Binder substitutions against a Spirochaetales 2'-5' RNA ligase family protein

A tryptophan on a strand of the target, a 2'-5' RNA ligase family protein from Spirochaetales, offers a binder both a backbone to pair with and a broad ring to lean against. Hydrophobic side chains and several arginines lie around it. All structures here are modeled, and the effects on binding are computed estimates that no experiment has checked.

Target sequence: MYSKNTAIHRWLVLIPHRDSLKPIHELQRRLWQSGVTGGRLLPPLVYVDTVDKPIRSDQCKVLAQQLRQRSQERNEDGYIDGMSPGLYNLPGSITVLGLSLSLHKPNLILQDKPDVITAKPEQAAEPFLVIALEAGEGVLELARKLYQETGPFRFRQGAVANLAFSLQENGNSSISCRWELGKPYWMAHHG

Starting minibinder, 86 residues: MSEEGKELINEILDEGWYDAISAETKEEAEELAKKVEEKYGKNEEIKEVVENYKEVAKKVEDYAENKLVIEYDPKTGELYVGIRKE

A model of the two together, with the target as the first chain:
């Protein structure tokens, strides 16, 4: 019996703008074709933070406005540059292959939501683009090579959303990912 | 799995999920479902995936209480598409 006690991971995420997806898909597809099955478990999403419960819709709207305003202060039309592949060890004992970004996590403090992660600024992880789940050092080196061939990426912010997912180990050693994406809160006229 | 079935799975994983969450009206959702039905609706092997995806599109007005759900196993190619009410 291959029943596994699955932990639910809950992230606050950014969904890239549709016009920006093609190069991200190409990188993920090349990883898949090279045997990295974790590259197909989630859609292209930007990790912002780990949360213990979904952020309410009114708070998501505020977050989307804050993120839009902050990106406009930094450069034209909210474009974000992809920097370099890396490995990220996140809460819940999950390691993620990601692409670092020219986006800095704001110190997001919502007035009436005390259970949102309010990590001290010096302890906060920066946002990154998710490329693959359950990745290791060998996969990182492959990703660096592939990114040199297909990148660097530049993409626009699209929406803020809640993500929940779990990994399930099935028979024959396969791993599936069940993910749920909540209502998107668009940062630009979408979309 | 047929090549047509693999093509539908890849379209859903690449852009179909985005199309589903981007539909803001019932008319937009119905147009999305119509496109999938026209292209893939005669393939009996993937009929359940097609029907599930159409149901997701039809529920756009309930989106605040419903979430797009996808479950995919890349080694078997099995795909589930649905919605979850809280």
């Amino acid at each position: 019996m291959y029943s596994k006690n699955t932990a639910i991971h809950r992230w606050l995420v950014l969904i890239p703008h549709r016009d920006s997806l093609k190069p991200i898909h190409e990188l993920q597809r090349r990883l898949w074709q090279s045997g990295v099955t974790g590259g197909r478990l989630l859609p292209p999403l930007v990790y912002v933070d780990t949360v213990d419960k979904p952020i309410r819709s009114d708070q998501c709207k505020v977050l989307a406005q804050q993120l839009r305003q902050r990106s406009q202060e930094r450069n034209e039309d909210g474009y974000i540059d992809g920097m370099s592949p890396g490995l990220y060890n996140l809460p819940g004992s999950i390691t993620v292959l990601g692409l670092s970004l020219s986006l800095h996590k704001p110190n997001l403090i919502l007035q009436d939501k005390p259970d949102v992660i309010t990590a001290k600024p010096e302890q906060a992880a920066e946002p990154f683009l998710v490329i693959a789940l359950e990745a290791g050092e060998g996969v990182l080196e492959l990703a660096r090579k592939l990114y040199q061939e297909t990148g660097p990426f530049r993409f626009r912010q699209g929406a803020v959303a809640n993500l929940a997912f779990s990994l399930q180990e099935n028979g024959n050693s396969s791993i599936s990912c069940r993910w749920e994406l909540g209502k998107p809160y668009w940062m630009a006229h979408h979309g | 799995m047929s090549e047509e079935g693999k093509e539908l799975i890849n379209e859903i994983l690449d852009e179909g999920w985005y199309d589903a969450i981007s539909a803001e009206t019932k008319e937009e959702a119905e147009e999305l479902a119509k496109k999938v039905e026209e292209k893939y609706g005669k393939n009996e092997e993937i009929k359940e995936v097609v029907e599930n995806y159409k149901e997701v599109a039809k529920k756009v007005e309930d989106y605040a209480e419903n979430k797009l759900v996808i479950e995919y196993d890349p080694k078997t190619g099995e795909l589930y598409v649905g919605i979850r009410k809280e």

The binder's first helix sets Trp17 against target Ile15, Pro43, Trp179 and Leu181, with binder Tyr18 alongside. Binder Asp14 forms salt bridges with target Arg29 and Arg40, and the binder's first strand pairs with the target backbone from Cys177 to Leu181. Each step makes substitutions in the current lead, which is the best binder so far and initially the starting design.

Step 1 changes glutamate 71 to tyrosine and proline 74 to methionine, and comes out far behind in the prediction. In the lead, Glu71 engages target Ser176 and Arg178, while Pro74 rests on target Trp32, Thr37 and Leu41. The variant cannot be placed reliably on the target, so its contacts are unknown.

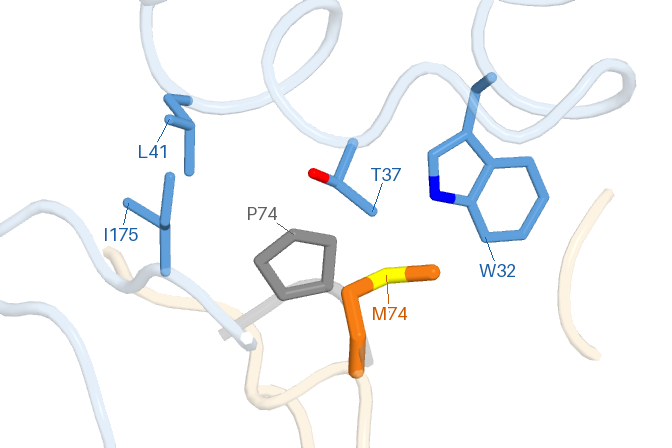
Proline 74 to methionine, with the old side chain gray, the new one orange, and target Trp32, Thr37, Leu41 and Ile175 blue. Each close-up shows one of several predicted models, with close polar atoms joined by dashes; a bond that most other predictions lack is treated as absent in the text.

Step 2, serine 22 to phenylalanine with lysine 75 to tyrosine, is predicted to diminish binding. Position 22 trades a backbone hydrogen bond to target His190 for packing against target Ile15 and Pro43, while position 75 still touches target Ser174. Binder Trp17 loses target Ile15 and Leu181, suggesting that the phenylalanine competes for its patch.

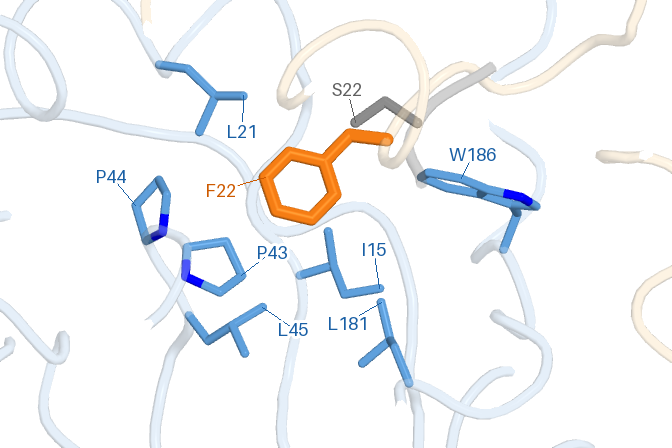
Serine 22 to phenylalanine near target Ile15 and Pro43, with the old binder overlaid on the new pose.

In step 3, glutamate 24 to aspartate accompanies tyrosine 63 to threonine, and the predicted effect is negative. Glu24 touches target His190, and Tyr63 lies along target Gly182 to Pro184, hydrogen bonding to the backbone. Neither replacement keeps a steady contact, probably for lack of reach.

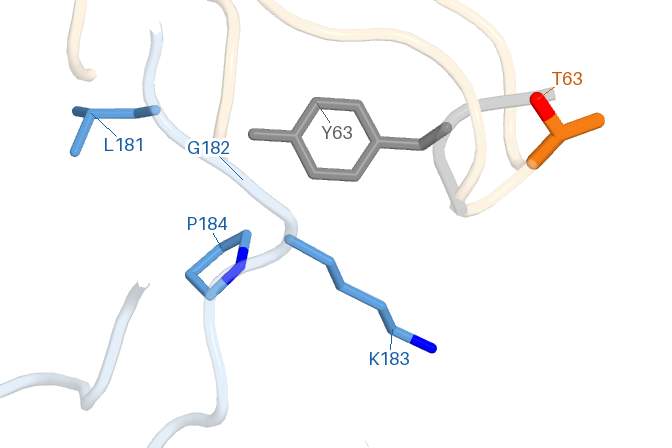
Tyrosine 63 to threonine beside target Gly182, Lys183 and Pro184.

Step 4 combines isoleucine 21 to histidine with tyrosine 63 to glutamate and is expected to reduce affinity. Position 21 shifts from target Pro184 to Leu181, and position 63 again lets go of the target loop. Binder Tyr18 also loses its hydrogen bond to target Pro16, so the cost may extend beyond the substituted sites.

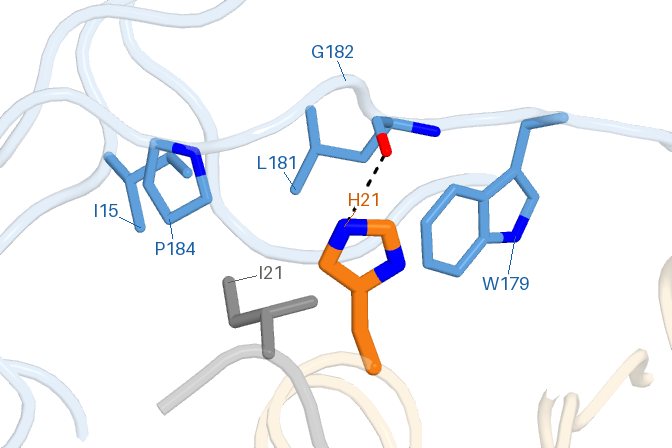
Isoleucine 21 to histidine near target Ile15, Leu181 and Pro184.

Aspartate 14 to asparagine and glutamate 71 to serine, in step 5, are predicted to be strongly deleterious. No dependable bound arrangement emerges. The original carboxylates pair with target Arg29, Arg40 and Arg178, and neutral replacements cannot form those salt bridges, a plausible cause that cannot be assigned to either site alone.

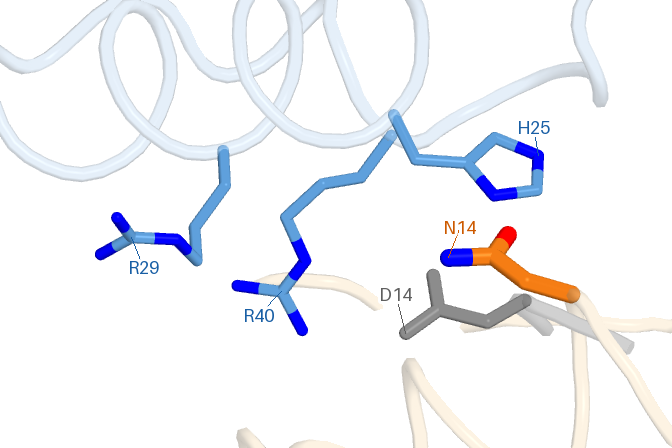
Aspartate 14 to asparagine with target His25, Arg29 and Arg40.

Step 6 changes glutamate 24 to glycine and isoleucine 70 to arginine, and is predicted to be neutral. Arg70 preserves backbone pairing and packing with target Trp179 and adds a hydrogen bond to the backbone of target Arg40. Gly24 gives up target His190. These effects may be small or may cancel, and neither substitution is kept.

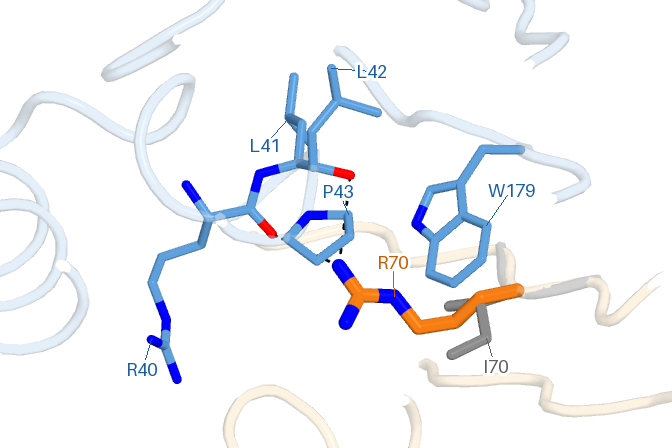
Isoleucine 70 to arginine near target Arg40, Pro43 and Trp179.

With isoleucine 70 to glycine and glutamate 71 to glutamine, step 7 is expected to reduce affinity sharply. The complex is too uncertain to read. Glycine removes the side chain that meets target Trp179 and may loosen the strand, while glutamine removes the charge facing target Arg178. All the variants lacking Glu71 fare badly, though each carries another substitution.

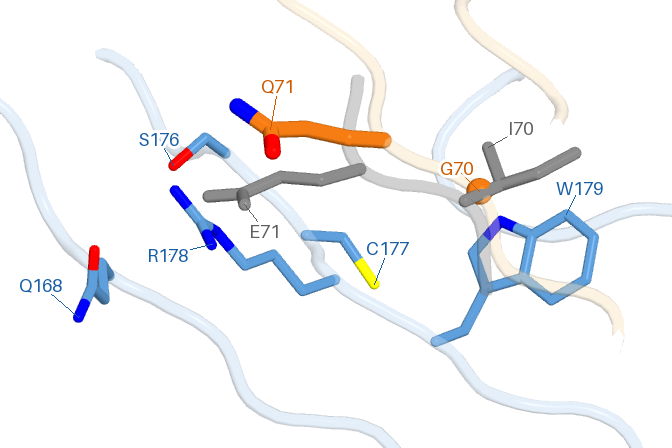
Glutamate 71 to glutamine and isoleucine 70 to glycine along target Ser176 to Trp179.

Step 8, asparagine 10 to glutamine with isoleucine 70 to glutamine, is predicted to boost binding. Gln10 keeps the hydrogen bond to target Arg40, adds one involving the backbone and reaches target Trp32, perhaps helped by its extra length. Gln70 holds target Trp179 as isoleucine does. Elsewhere, binder Glu7, Trp17 and Ile21 gain target Arg29, Leu45 and Ile15, respectively. Both substitutions enter the current lead and share the credit.

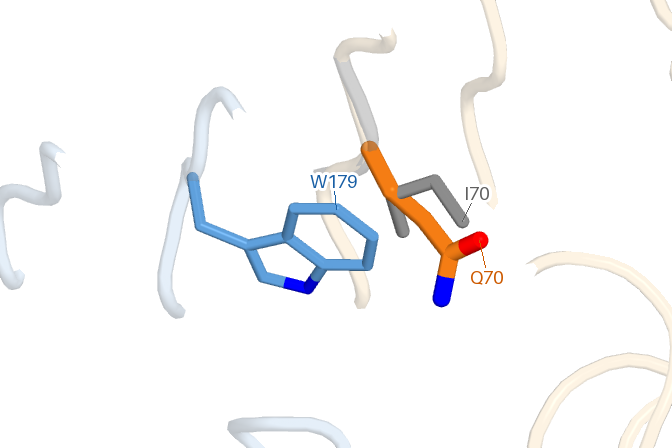
Isoleucine 70 to glutamine beside target Trp179.

Step 9 changes lysine 34 to arginine and glutamine 70 to arginine, with a strongly negative predicted effect. Position 34 stays off the interface. Arg70 touches target Trp179 but loses the backbone pairing, and binder Glu7 and Gln10 lose target Arg29 and Trp32, respectively. Since Arg70 is tolerated in step 6, its effect seems to depend on the surrounding sequence.

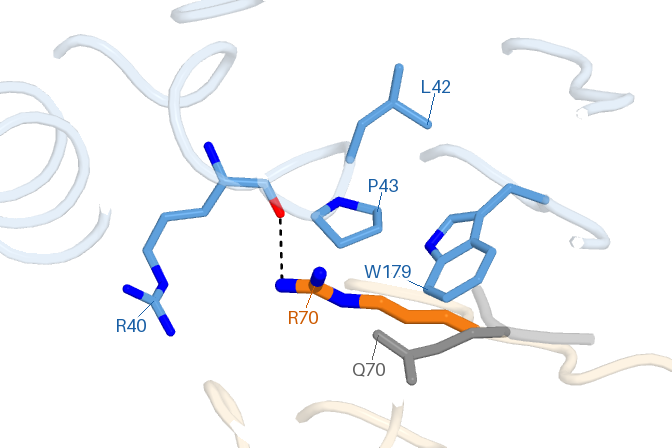
Glutamine 70 to arginine near target Arg40, Pro43 and Trp179.

In step 10, glutamate 24 to tryptophan with tyrosine 72 to leucine comes out far behind in the prediction. Glu24 hydrogen bonds to target Trp186 in the current lead, whereas Trp24 finds no stable partner. Leu72 still meets target Arg40, but binder Glu71 and Asp73 lose hydrogen bonds to target Ser176 and Asn170. The tyrosine may help seat this end of the strand.

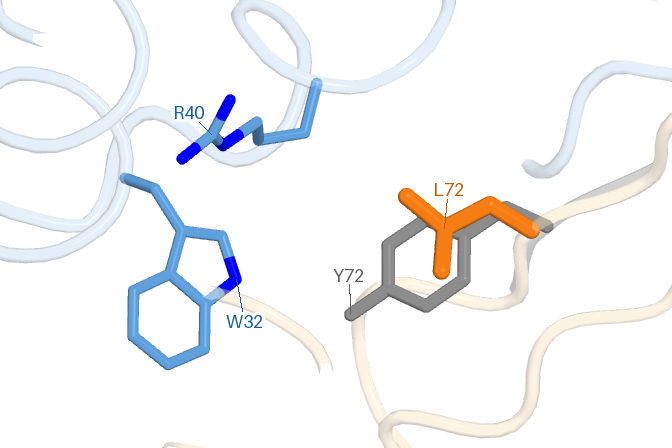
Tyrosine 72 to leucine with target Trp32 and Arg40.

Step 11 pairs isoleucine 46 to leucine with tyrosine 63 to glycine and is expected to enhance affinity greatly. Neither position has a lasting target contact before or after: unlike in steps 3 and 4, Tyr63 is already disengaged in the lead. Binder Lys67 gains a salt bridge to target Glu180 and binder Tyr18 gains target His17, while binder Lys75 leaves target Asn172. These shifts do not readily explain so large a gain. Both substitutions are carried forward.

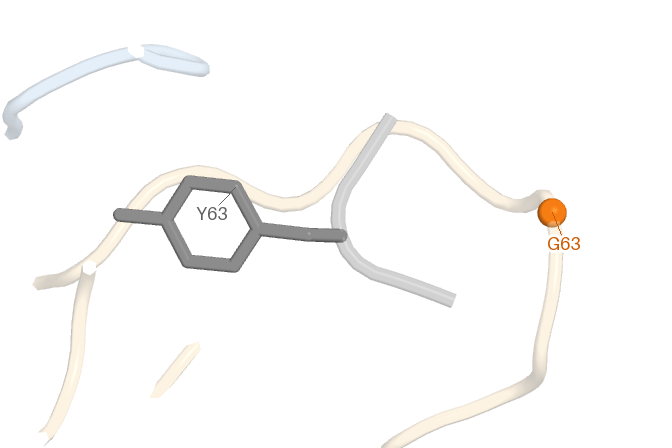
Tyrosine 63 to glycine, with the old binder overlaid on the new pose and no target residue near enough to draw.

Glutamate 7 to arginine and aspartate 73 to leucine, in step 12, come out level in the prediction. Arg7 loses the salt bridge to target Arg29, and Leu73 only grazes the aspartate's partners, target Asn170 and Ser176. These contacts appear dispensable, and the current lead stays.

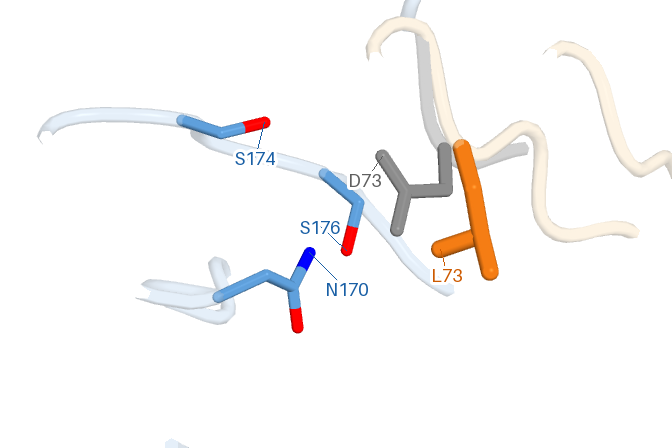
Aspartate 73 to leucine near target Asn170, Ser174 and Ser176.

Step 13, valine 69 to histidine with lysine 75 to histidine, is predicted to diminish binding greatly. Val69 lies against target Arg178 and Glu180, but His69 keeps only the arginine. His75 adds target Trp32 and Thr37, while binder Gln10 loses that same tryptophan. Either competition there or the loss of a strand-favoring valine could be responsible.

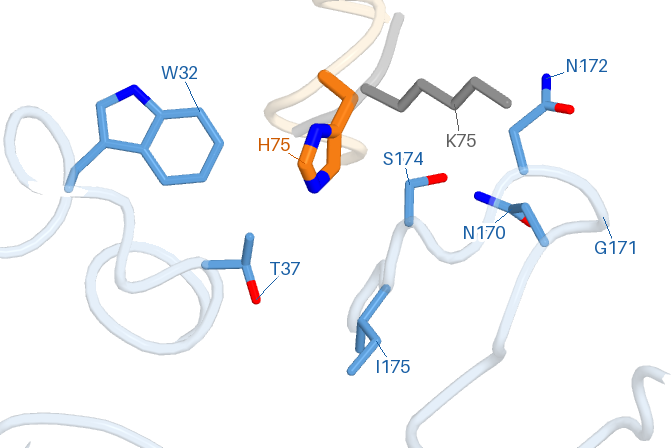
Lysine 75 to histidine near target Trp32, Thr37 and Ser174.

For step 14, tyrosine 18 to alanine with proline 74 to methionine, the predicted effect is strongly negative. Tyr18 nestles among target Ile15, His17, Arg18, Leu21 and Trp186 and hydrogen bonds to the target backbone at Pro16 and Arg18. Alanine scarcely reaches this pocket. Met74 retains the proline's packing and adds backbone pairing with target Ile175, so the missing ring is the likelier cause, although Met74 also appears in step 1.

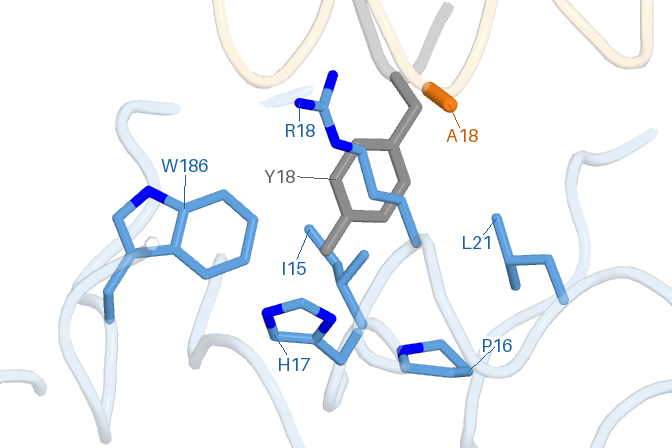
Tyrosine 18 to alanine among target Ile15, Pro16, Arg18, Leu21 and Trp186.

Step 15 changes glutamine 10 to serine and aspartate 73 to asparagine, and is expected to leave affinity about the same. Ser10 gives up packing against target Arg29 and Trp32 but keeps the hydrogen bonds to target Arg40, which may matter more. Asn73 bonds to target Ser174 in place of Asn170. Neither is retained.

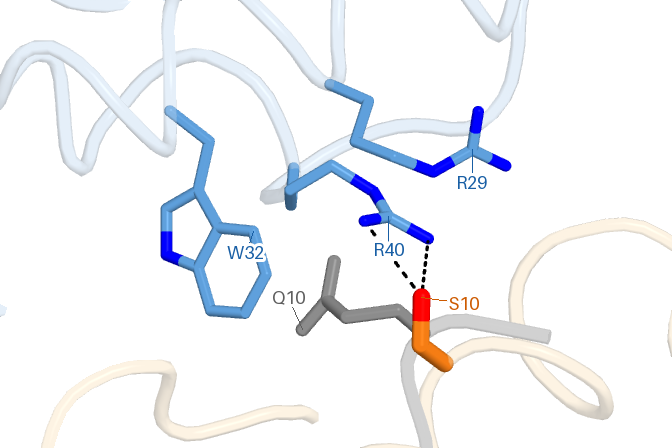
Glutamine 10 to serine with target Arg29, Trp32 and Arg40.

In step 16, lysine 67 to tyrosine and glutamine 70 to isoleucine are predicted to be deleterious. Tyr67 exchanges the salt bridge to target Glu180 for packing against target Leu181 and Gly182, apparently a poor trade. Ile70 maintains the contacts with target Trp179, though binder Glu7 and Gln10 lose target Arg29.

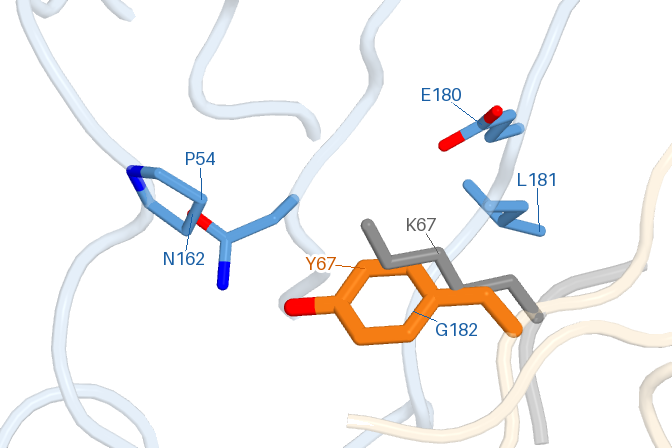
Lysine 67 to tyrosine beside target Glu180, Leu181 and Gly182.

Step 17, tyrosine 18 to tryptophan with glutamine 70 to isoleucine, is predicted to be neutral and is not adopted. Trp18 fills much the same pocket and still bonds to target Pro16, gaining target His190 but losing target Ile15 and the hydrogen bond to target Arg18. Ile70 and the losses at target Arg29 recur without a net penalty, which points tentatively to Tyr67 as the problem in step 16.

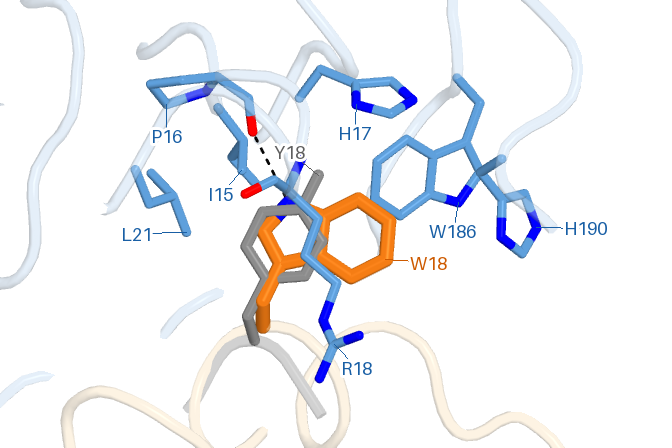
Tyrosine 18 to tryptophan among target Pro16, Arg18, Trp186 and His190.

Step 18 changes tryptophan 17 to leucine and glutamine 70 to tryptophan, and comes out behind in the prediction. Leu17 covers much of the same hydrophobic patch but misses target Pro44 and Leu45, while Trp70 adds no partner beyond target Trp179. Incomplete filling of the patch is a reasonable explanation, though bulk at position 70 may contribute.

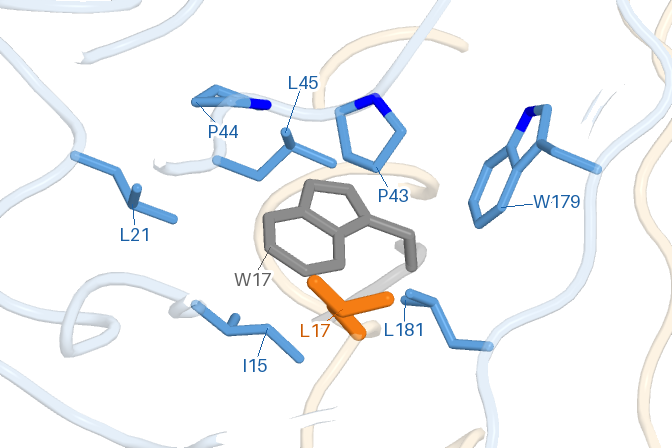
Tryptophan 17 to leucine near target Pro43, Pro44, Leu45 and Trp179.

The best design overall is the lead from step 11, which comes out far ahead of the start in the prediction and has a confidently modeled interface. It carries asparagine 10 to glutamine, isoleucine 46 to leucine, tyrosine 63 to glycine and isoleucine 70 to glutamine.

Final sequence: MSEEGKELIQEILDEGWYDAISAETKEEAEELAKKVEEKYGKNEELKEVVENYKEVAKKVEDGAENKLVQEYDPKTGELYVGIRKE

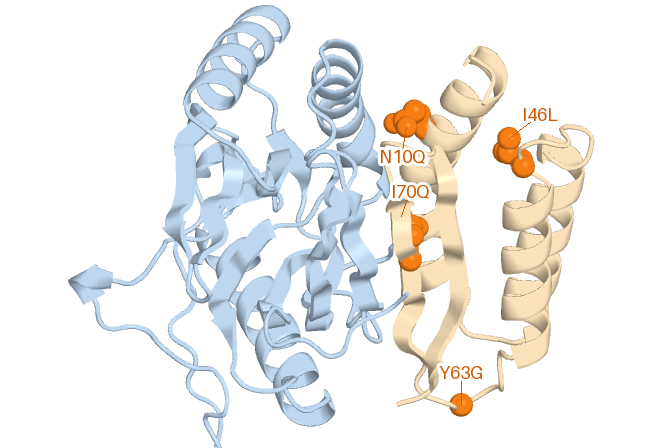
The final complex, with the target pale blue, the binder pale orange and side chains that differ from the start as orange spheres.

The predictions favor a helix with large aromatics: tryptophan at binder position 17 for the patch around target Pro43 and Trp179, and tyrosine or tryptophan at 18 for the pocket by target Pro16. They also favor complementary charges, with binder Asp14 facing target Arg29 and Arg40, and binder Lys67 facing target Glu180. Binder Glu71 seems worth keeping, although in the final model it only packs against target Arg178. Binder position 10 suits a polar residue that hydrogen bonds to target Arg40.

Along the binder strand, the predictions favor intact backbone pairing, with Val69, glutamine or isoleucine at 70, and Tyr72. Binder positions 7 and 73 look permissive, and Leu46 with Gly63 is favored away from the interface. Because the substitutions come in pairs, these preferences remain inferences. The models argue against shrinking the aromatic anchors, crowding them from binder position 22, neutralizing the acids at 14 and 71, or disturbing the pairing with target Trp179.